# Side-chain chemistry at the strand edges of an ABC transporter protein

An exposed β-strand edge poses a double chemical problem. Its backbone needs hydrogen-bond partners in the right geometry, while the side chains around it, some hydrophobic and some charged, need compatible neighbours. Here an 84-residue minibinder meets such a site on an ABC transporter ATP-binding protein from Gluconobacter, possibly a single domain of that protein.

Target sequence: MSFNMRQAMFLPQRSYVPSGTLRQALSYPATPDRYETLSCQRVLEAVNLAGYSHRLDEIADWGDVLSPGEQQRLAVARALLFRPAILFLDEATSALDEGNERRLYEALLSALPGTTFISVAHRDALCRFHDHEIVLGDGNAVFSVLEK

Starting binder: PYMSREEIREAFAEFLKYIERRLEEYGEEGIRIDIPLGLKGLIDEEGLSEEEVEEYRRELEEEAKELSRRLSRILRRIRRRRRR

Modelled complex:
Amino acid sequence: MSFNMRQAMFLPQRSYVPSGTLRQALSYPATPDRYETLSCQRVLEAVNLAGYSHRLDEIADWGDVLSPGEQQRLAVARALLFRPAILFLDEATSALDEGNERRLYEALLSALPGTTFISVAHRDALCRFHDHEIVLGDGNAVFSVLEK
Amino acid sequence: PYMSREEIREAFAEFLKYIERRLEEYGEEGIRIDIPLGLKGLIDEEGLSEEEVEEYRRELEEEAKELSRRLSRILRRIRRRRRR
Repeated sequence: MSFNMRQAMFLPQRSYVPSGTLRQALSYPATPDRYETLSCQRVLEAVNLAGYSHRLDEIADWGDVLSPGEQQRLAVARALLFRPAILFLDEATSALDEGNERRLYEALLSALPGTTFISVAHRDALCRFHDHEIVLGDGNAVFSVLEK
Repeated sequence: PYMSREEIREAFAEFLKYIERRLEEYGEEGIRIDIPLGLKGLIDEEGLSEEEVEEYRRELEEEAKELSRRLSRILRRIRRRRRR
């Protein structure tokens, strides 16, 4: 039996947004024809960007059109399309308020139940979505298991 | 497994390089790393046995613990250099 290998994906705080179509921006780093239109629309809806679902082929400077929070949501939508085995997030939801951040993580967990998430964040609010933590301070990194 | 042991190790190694650079540039203040190791979807959607999922969980947990140990060593090295 062979498994398809799954890659790790990294979502930085400020994701690259290529110029061109929104489909290109959403599909990055894959080519825009990699994913079907319905899949693209579904992931946009999942990250609360449904208002853009019918603009996939519109050419624009999407880095200017999308707010910082919308750009973070777009990056999460990329992860939903790619479906990595391990997803590293570096303050990838920092432009969202806590309520919107919670809802986005709930969408991630629902859509990617087999993915391991490793989040770098300054907020404790994400602890509810994680089973373990490493807290940096006083020259140490302390590993702990979180109670659910 | 969802990723091989070597792929997991490689991914964590690349992440460690990233974190080391971040610590060198911005320091350690206020950085928290949160790691979920719940793997229910691997049984439900990928068809792994409970045995396979438990092995995968152990591999991820071992890498997370190793990451913590390596981060501690990096932090202590950075603090020593800052006094120069």

All structures and outcomes below come from computation, and no affinity has been measured.

The binder's strand, residues 32–36, pairs with the target strands containing Ser119 and Ile134. Its first helix covers target Phe88 and Ile118, and its third runs past target Ile134 and Phe143. Each mutant is compared with the baseline, the best design so far, and its mutations are carried forward only if it improves on that design. Mutated positions always belong to the binder.

## Leu60Met + Leu67Asn

Leu60Met + Leu67Asn is expected to weaken binding. Both positions lie in the third helix. Met60 rests against target Thr116 as leucine does, but Asn67 gives up the packing on target Ile134. A short polar amide is a poor partner for isoleucine and may explain the loss, although neither mutation is tested alone.

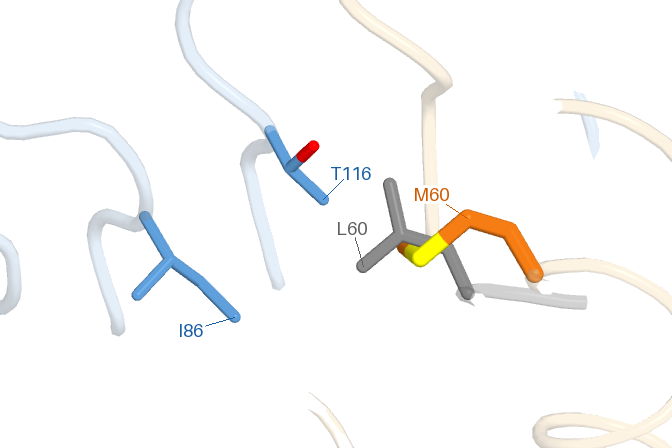
Leu60Met near target Ile86 and Thr116, with the old side chain gray, the new one orange and target residues blue. Dashes in these pictures mark polar contacts in a single prediction; the text counts only contacts that most of the models share.

## Glu28Tyr + Asp34Glu + Leu67His

Our calculations indicate that Glu28Tyr + Asp34Glu + Leu67His disfavors complex formation. In the loop before the strand, Tyr28 loses glutamate's hydrogen bonds to the backbone of target Asp138 and Gly139. Glu34 keeps a negative charge but loses the backbone pairing with target Ser119, and His67 no longer reaches target Ile134. Any of these changes could contribute.

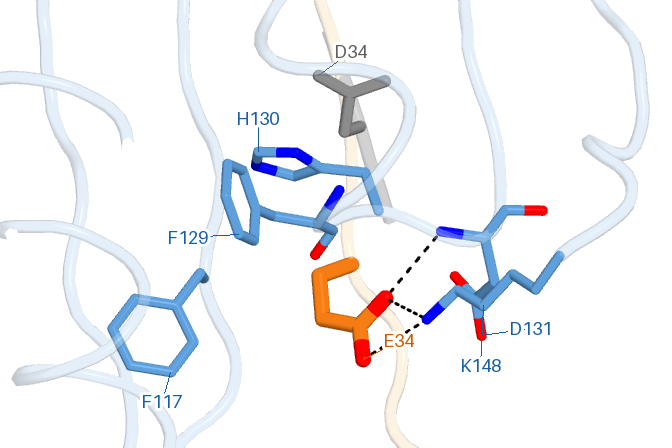
Asp34Glu near target Phe129, His130 and Asp131, with the old binder laid onto the new pose.

## Phe12Gln + Arg79Lys

Swap in Phe12Gln + Arg79Lys and the predicted binding is weaker. In the first helix, Phe12 packs against target Ile118, whereas Gln12 only grazes target Phe88. In the third, Arg79 lies along target Asp138 and Gly139, whereas Lys79 hardly meets Asp138. Both sites lose packing, so their effects cannot be separated.

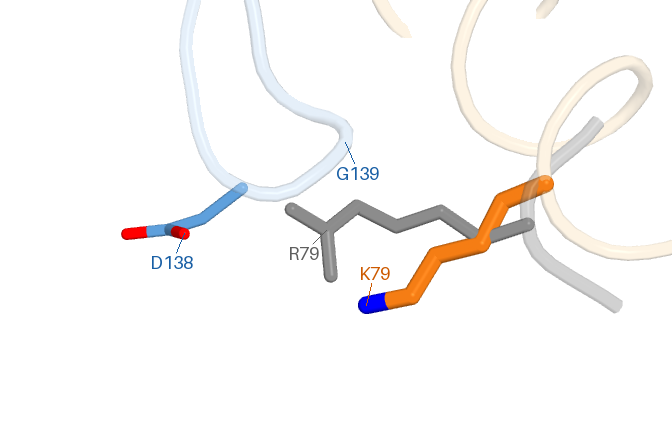
Arg79Lys beside target Asp138 and Gly139.

## Arg22Lys + Ile31Met + Lys40Glu

Arg22Lys + Ile31Met + Lys40Glu is expected to strengthen binding, and this mutant becomes the baseline. Lys22, in the first helix, keeps the salt bridge to target Asp90, loses that to Glu91 and hydrogen-bonds to Gln13. Just before the strand, Met31 retains the contacts with target Leu136 and also reaches Val120, which may suit its longer, flexible hydrophobic chain. Loop residue 40 goes from brushing target Pro113 to making no lasting contact. The gain belongs to the set as a whole.

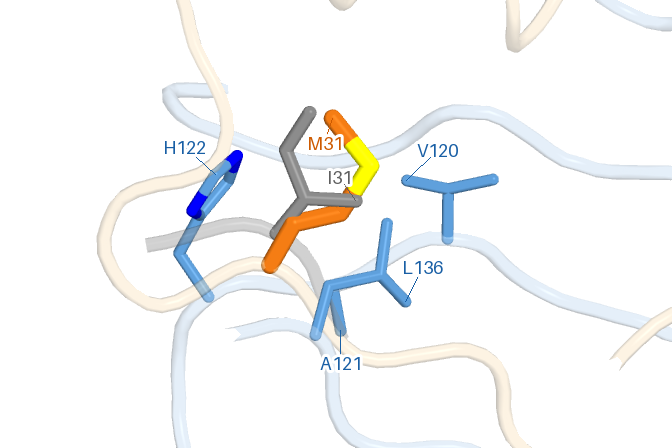
Ile31Met among target Val120, Ala121, His122 and Leu136.

## Asp34Leu

Our calculations indicate that Asp34Leu favors complex formation, so it joins the baseline. Asp34 places a negative charge in the middle of the binder's strand, close to target Glu133. Leucine keeps the backbone pairing with target Ser119 and packs against Leu126, Cys127, His130 and Glu133. Relief of charge repulsion is a likely cause, perhaps helped by the added packing.

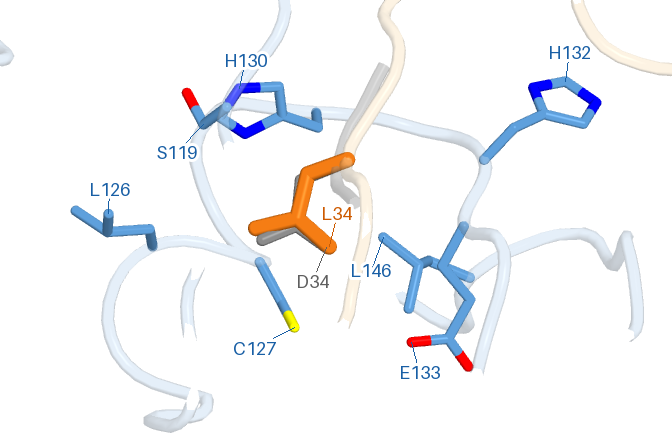
Asp34Leu among target Ser119, Leu126, Cys127, His130 and Glu133.

## Gly38Arg

Swap in Gly38Arg and the predicted binding is far weaker. Gly38, in the loop after the strand, makes a backbone hydrogen bond to target Asp131. Arg38 bonds instead to the backbone of target Pro113 and Thr115, while binder Tyr2 loses its hold on target Ala85 and Gly114. The large side chain seems to rearrange its surroundings in this baseline, though the contacts hardly explain so large a loss.

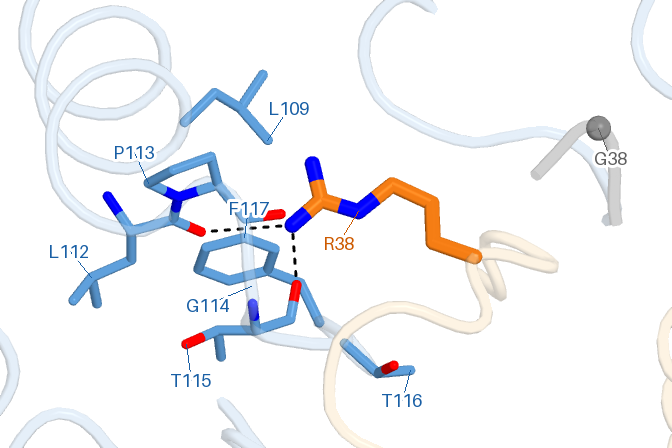
Gly38Arg near target Pro113, Gly114 and Thr115, with the old binder laid onto the new pose.

## Pro1Ser + Pro36Lys

Pro1Ser + Pro36Lys is expected to strengthen binding, and both mutations enter the baseline. At the N-terminus, where proline makes no lasting contact, Ser1 hydrogen-bonds to the backbone of target Arg83 and touches Ala85. At the end of the strand, Pro36 packs on target Thr116 and Phe117 but has no backbone NH to donate. Lys36 pairs with the backbone of target Phe117, forms a salt bridge with Asp131 and packs against Leu109 and His130. Extended strand pairing is an attractive explanation, but Ser1 may share the credit.

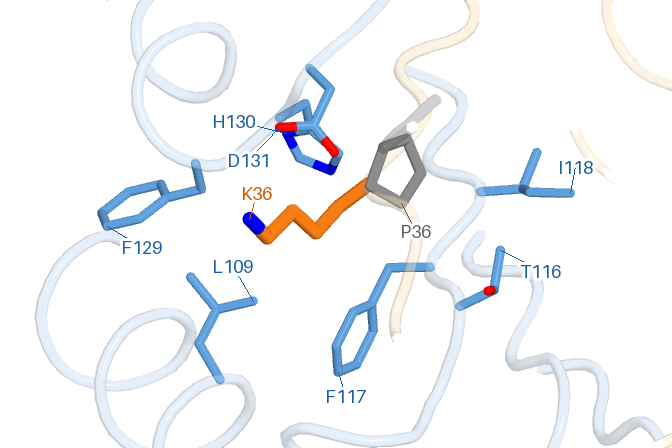
Pro36Lys among target Leu109, Phe117, His130 and Asp131.

## Ile35Lys + Lys36Leu

Our calculations indicate that Ile35Lys + Lys36Leu strongly disfavors complex formation, and they yield no reliable binding arrangement. In the baseline, Ile35 packs against target Ile118 and Ile134 while pairing with the backbone of Asp131 and His132. Lysine would bring a charge into this hydrophobic patch, and Leu36 could not form the salt bridge to target Asp131. Either might destabilize the strand's fit.

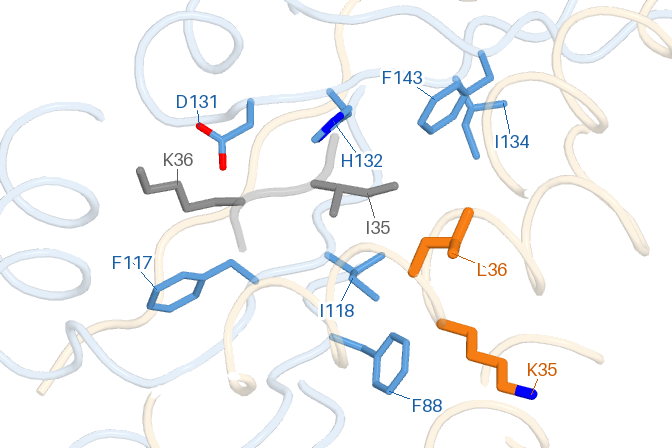
Ile35Lys + Lys36Leu near target Phe117, Ile118, Asp131 and Ile134, with the mutant laid onto the earlier design's pose.

## Phe12Arg

Swap in Phe12Arg and the predicted binding stays about level with the baseline. The ring's contact with target Ile118 disappears, and arginine finds no steady partner. That packing appears dispensable here, which cautions against blaming position 12 alone for the result of Phe12Gln + Arg79Lys.

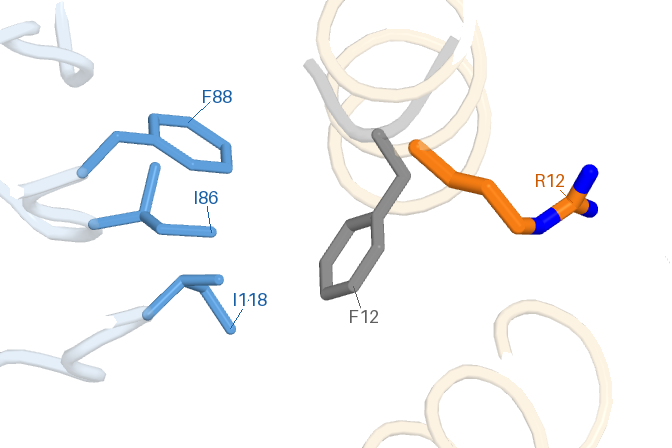
Phe12Arg near target Ile86, Phe88 and Ile118.

## Tyr18His + Ile33Val + Lys65Arg

Tyr18His + Ile33Val + Lys65Arg is expected to leave binding essentially unchanged. In the first helix, His18 preserves tyrosine's contacts with target Phe10 and Asp90 and adds Met1. Val33 keeps its strand pairing while its packing shifts from target Leu136 to Ile134. Arg65, in the third helix, lies on target Phe143 as lysine does. Each replacement retains much of the original chemistry, which probably explains the tolerance.

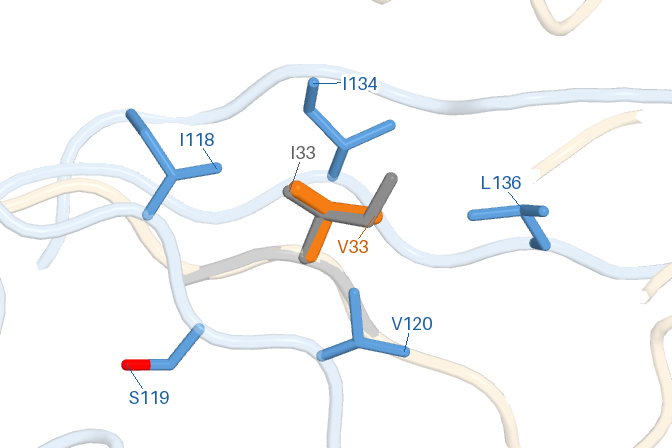
Ile33Val among target Val120, Ile134 and Leu136.

## Gly38Arg on the Ser1, Lys36 baseline

Our calculations indicate that Gly38Arg is now roughly neutral toward complex formation. The backbone hydrogen bond from Gly38 to target Thr116 gives way to a bond with the backbone of Leu109 and packing on Leu109 and Pro113. The earlier penalty thus seems to depend on context, perhaps because the loop sits differently once proline leaves position 36.

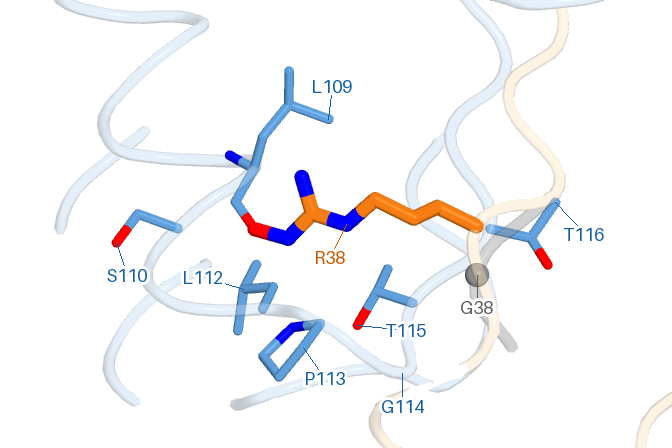
Gly38Arg near target Leu109, Pro113 and Thr116.

## Tyr56Asp

Swap in Tyr56Asp and the predicted binding is weaker. Tyr56, in the third helix, only skims target Ala85, and aspartate makes no lasting contact. Binder Ser1 also loses target Arg83 and Ala85. So marginal a direct contact explains little; the ring may instead support the binder's own fold, and aspartate is a poor helix former.

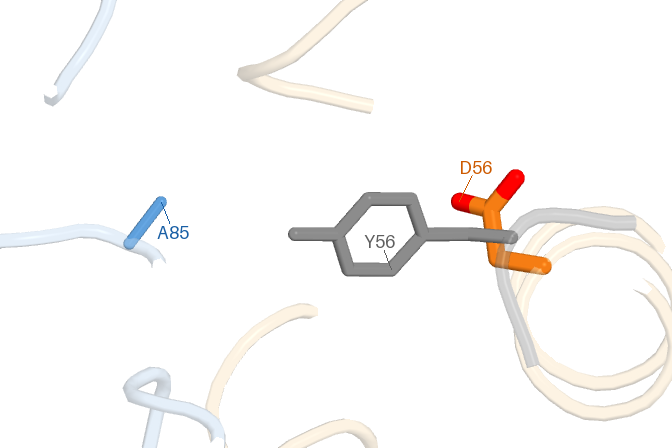
Tyr56Asp near target Ala85.

## Leu23Ile + Leu37Ile + Ala64Met

Leu23Ile + Leu37Ile + Ala64Met is expected to have little effect on binding. Ile23, in the first helix, still packs on target Leu136. Just past the strand, Ile37 keeps the backbone hydrogen bond to target Asp131 but loses His132, which Met64 now reaches from the third helix while retaining Phe143. These hydrophobic exchanges may simply redistribute the packing.

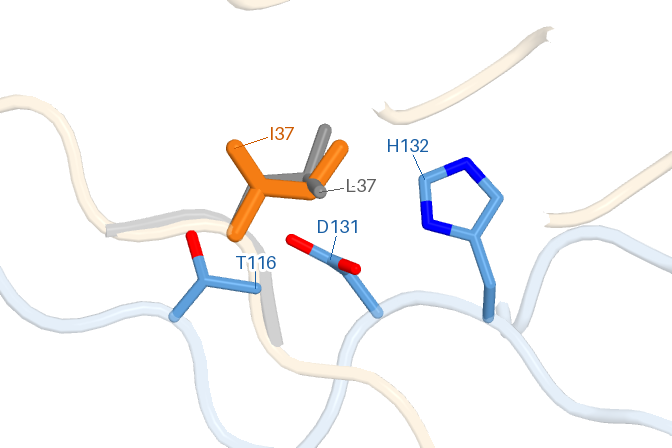
Leu37Ile near target Thr116, Asp131 and His132.

## Ile33Val

Our calculations indicate that Ile33Val alone is about neutral toward complex formation. Backbone pairing with target Ile134 persists, and the side chain again moves from Leu136 to Ile134. Both residues are β-branched and favor strands, which seems to matter more here than one methylene group.

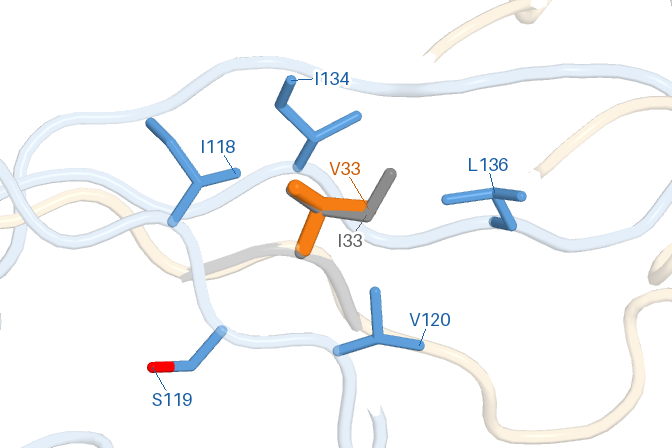
Ile33Val between target Ile118, Val120, Ile134 and Leu136.

## Leu34Asn + Gly38Asp + Arg76Trp

Swap in Leu34Asn + Gly38Asp + Arg76Trp and the predicted binding stays close to the baseline. Asn34 keeps target Ser119, Leu126 and His130 but loses Cys127 and Glu133. The backbone hydrogen bond at position 38 moves from target Thr116 to Asp131. In the third helix, Trp76 gives up the bond to target Asn140 and merely brushes Gly139. Tolerance of neutral asparagine suggests that Asp34Leu helps mainly by removing a charge, although the accompanying mutations could mask a cost.

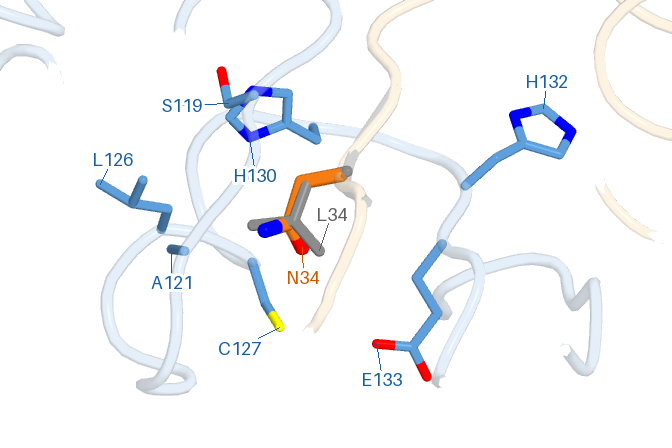
Leu34Asn among target Ser119, Leu126, Cys127, His130 and Glu133.

## Gly30Val

Gly30Val is expected to weaken binding greatly, and the mutant has no dependable modelled pose. Gly30 makes only glancing contact with target Ala121, His122 and Leu136, in the loop leading into the strand. Glycine can adopt backbone angles that valine resists, so the loop may need its flexibility or its small size to position the strand.

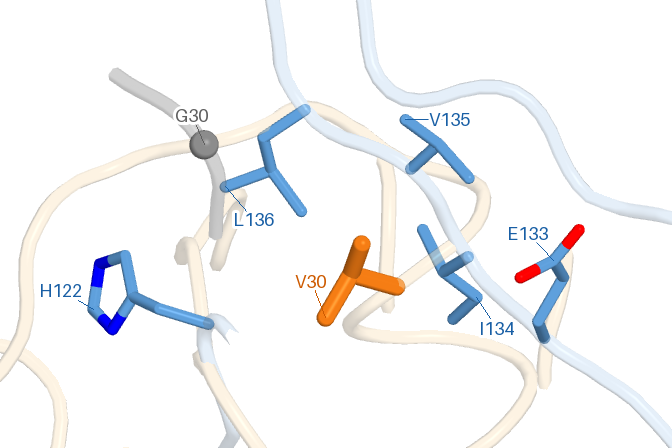
Gly30Val near target His122, Val135 and Leu136, with the mutant laid onto the earlier design's pose.

## Phe15Leu

Our calculations indicate that Phe15Leu is roughly neutral toward complex formation. From the first helix, leucine still packs against target Phe88 and Ile118, though it no longer reaches Val120. A smaller hydrophobic side chain apparently covers this patch adequately.

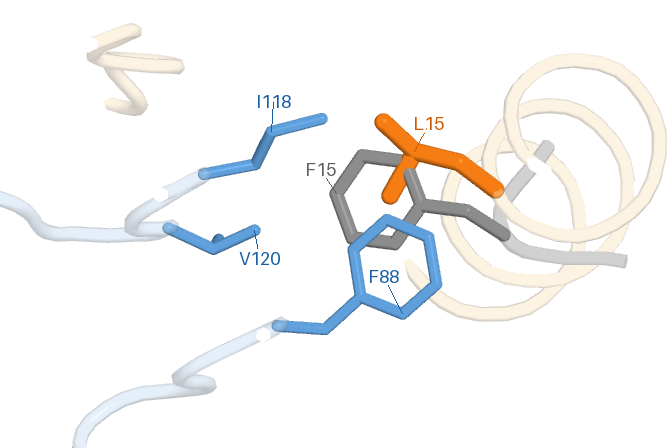
Phe15Leu against target Phe88, Ile118 and Val120.

## The resulting design

The best design carries Pro1Ser + Arg22Lys + Ile31Met + Asp34Leu + Pro36Lys + Lys40Glu. It is predicted to bind far better than the starting binder, with a confidently modelled interface.

Final binder: SYMSREEIREAFAEFLKYIERKLEEYGEEGMRILIKLGLEGLIDEEGLSEEEVEEYRRELEEEAKELSRRLSRILRRIRRRRRR

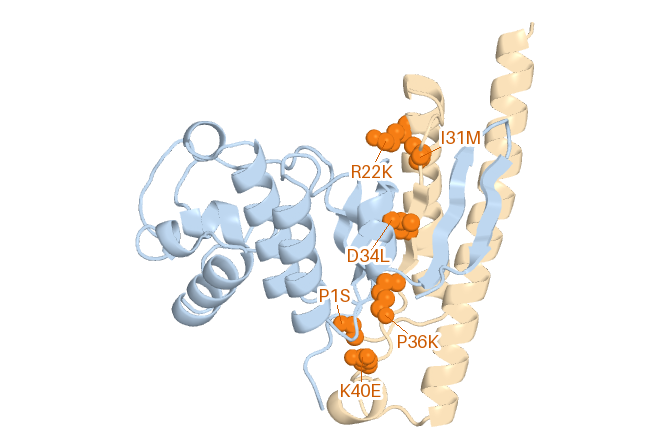
The whole final complex, with the target pale blue, the binder pale orange and side chains that differ from the start shown as orange spheres.

## What this target asks of a binder

The predictions favor a binder strand at positions 32–36 that pairs with both target strands. Along it, they favor isoleucine or valine at 33, an uncharged residue at 34 near target Glu133, and isoleucine at 35 against target Ile118 and Ile134. Lysine at 36 offers both a backbone NH to target Phe117 and a positive charge to Asp131. Glycine at 30 and methionine at 31 lead into this strand, although support for Met31, Ile35 and Lys36 comes only from combined mutations.

Around the strand, the favored design places a hydrophobic residue at 15 on target Phe88 and Ile118, a positive charge at 22 beside target Asp90, and leucine at 67 on target Ile134. Position 12 can accept arginine, while tolerance at 38 depends on the rest of the binder.

The predictions argue against valine at 30, aspartate at 56 and a negative charge at 34, and less certainly against lysine at 35 or polar residues at 67. The results at binder Gly30 and Tyr56 suggest that even residues with little target contact can be needed to hold the interface in shape.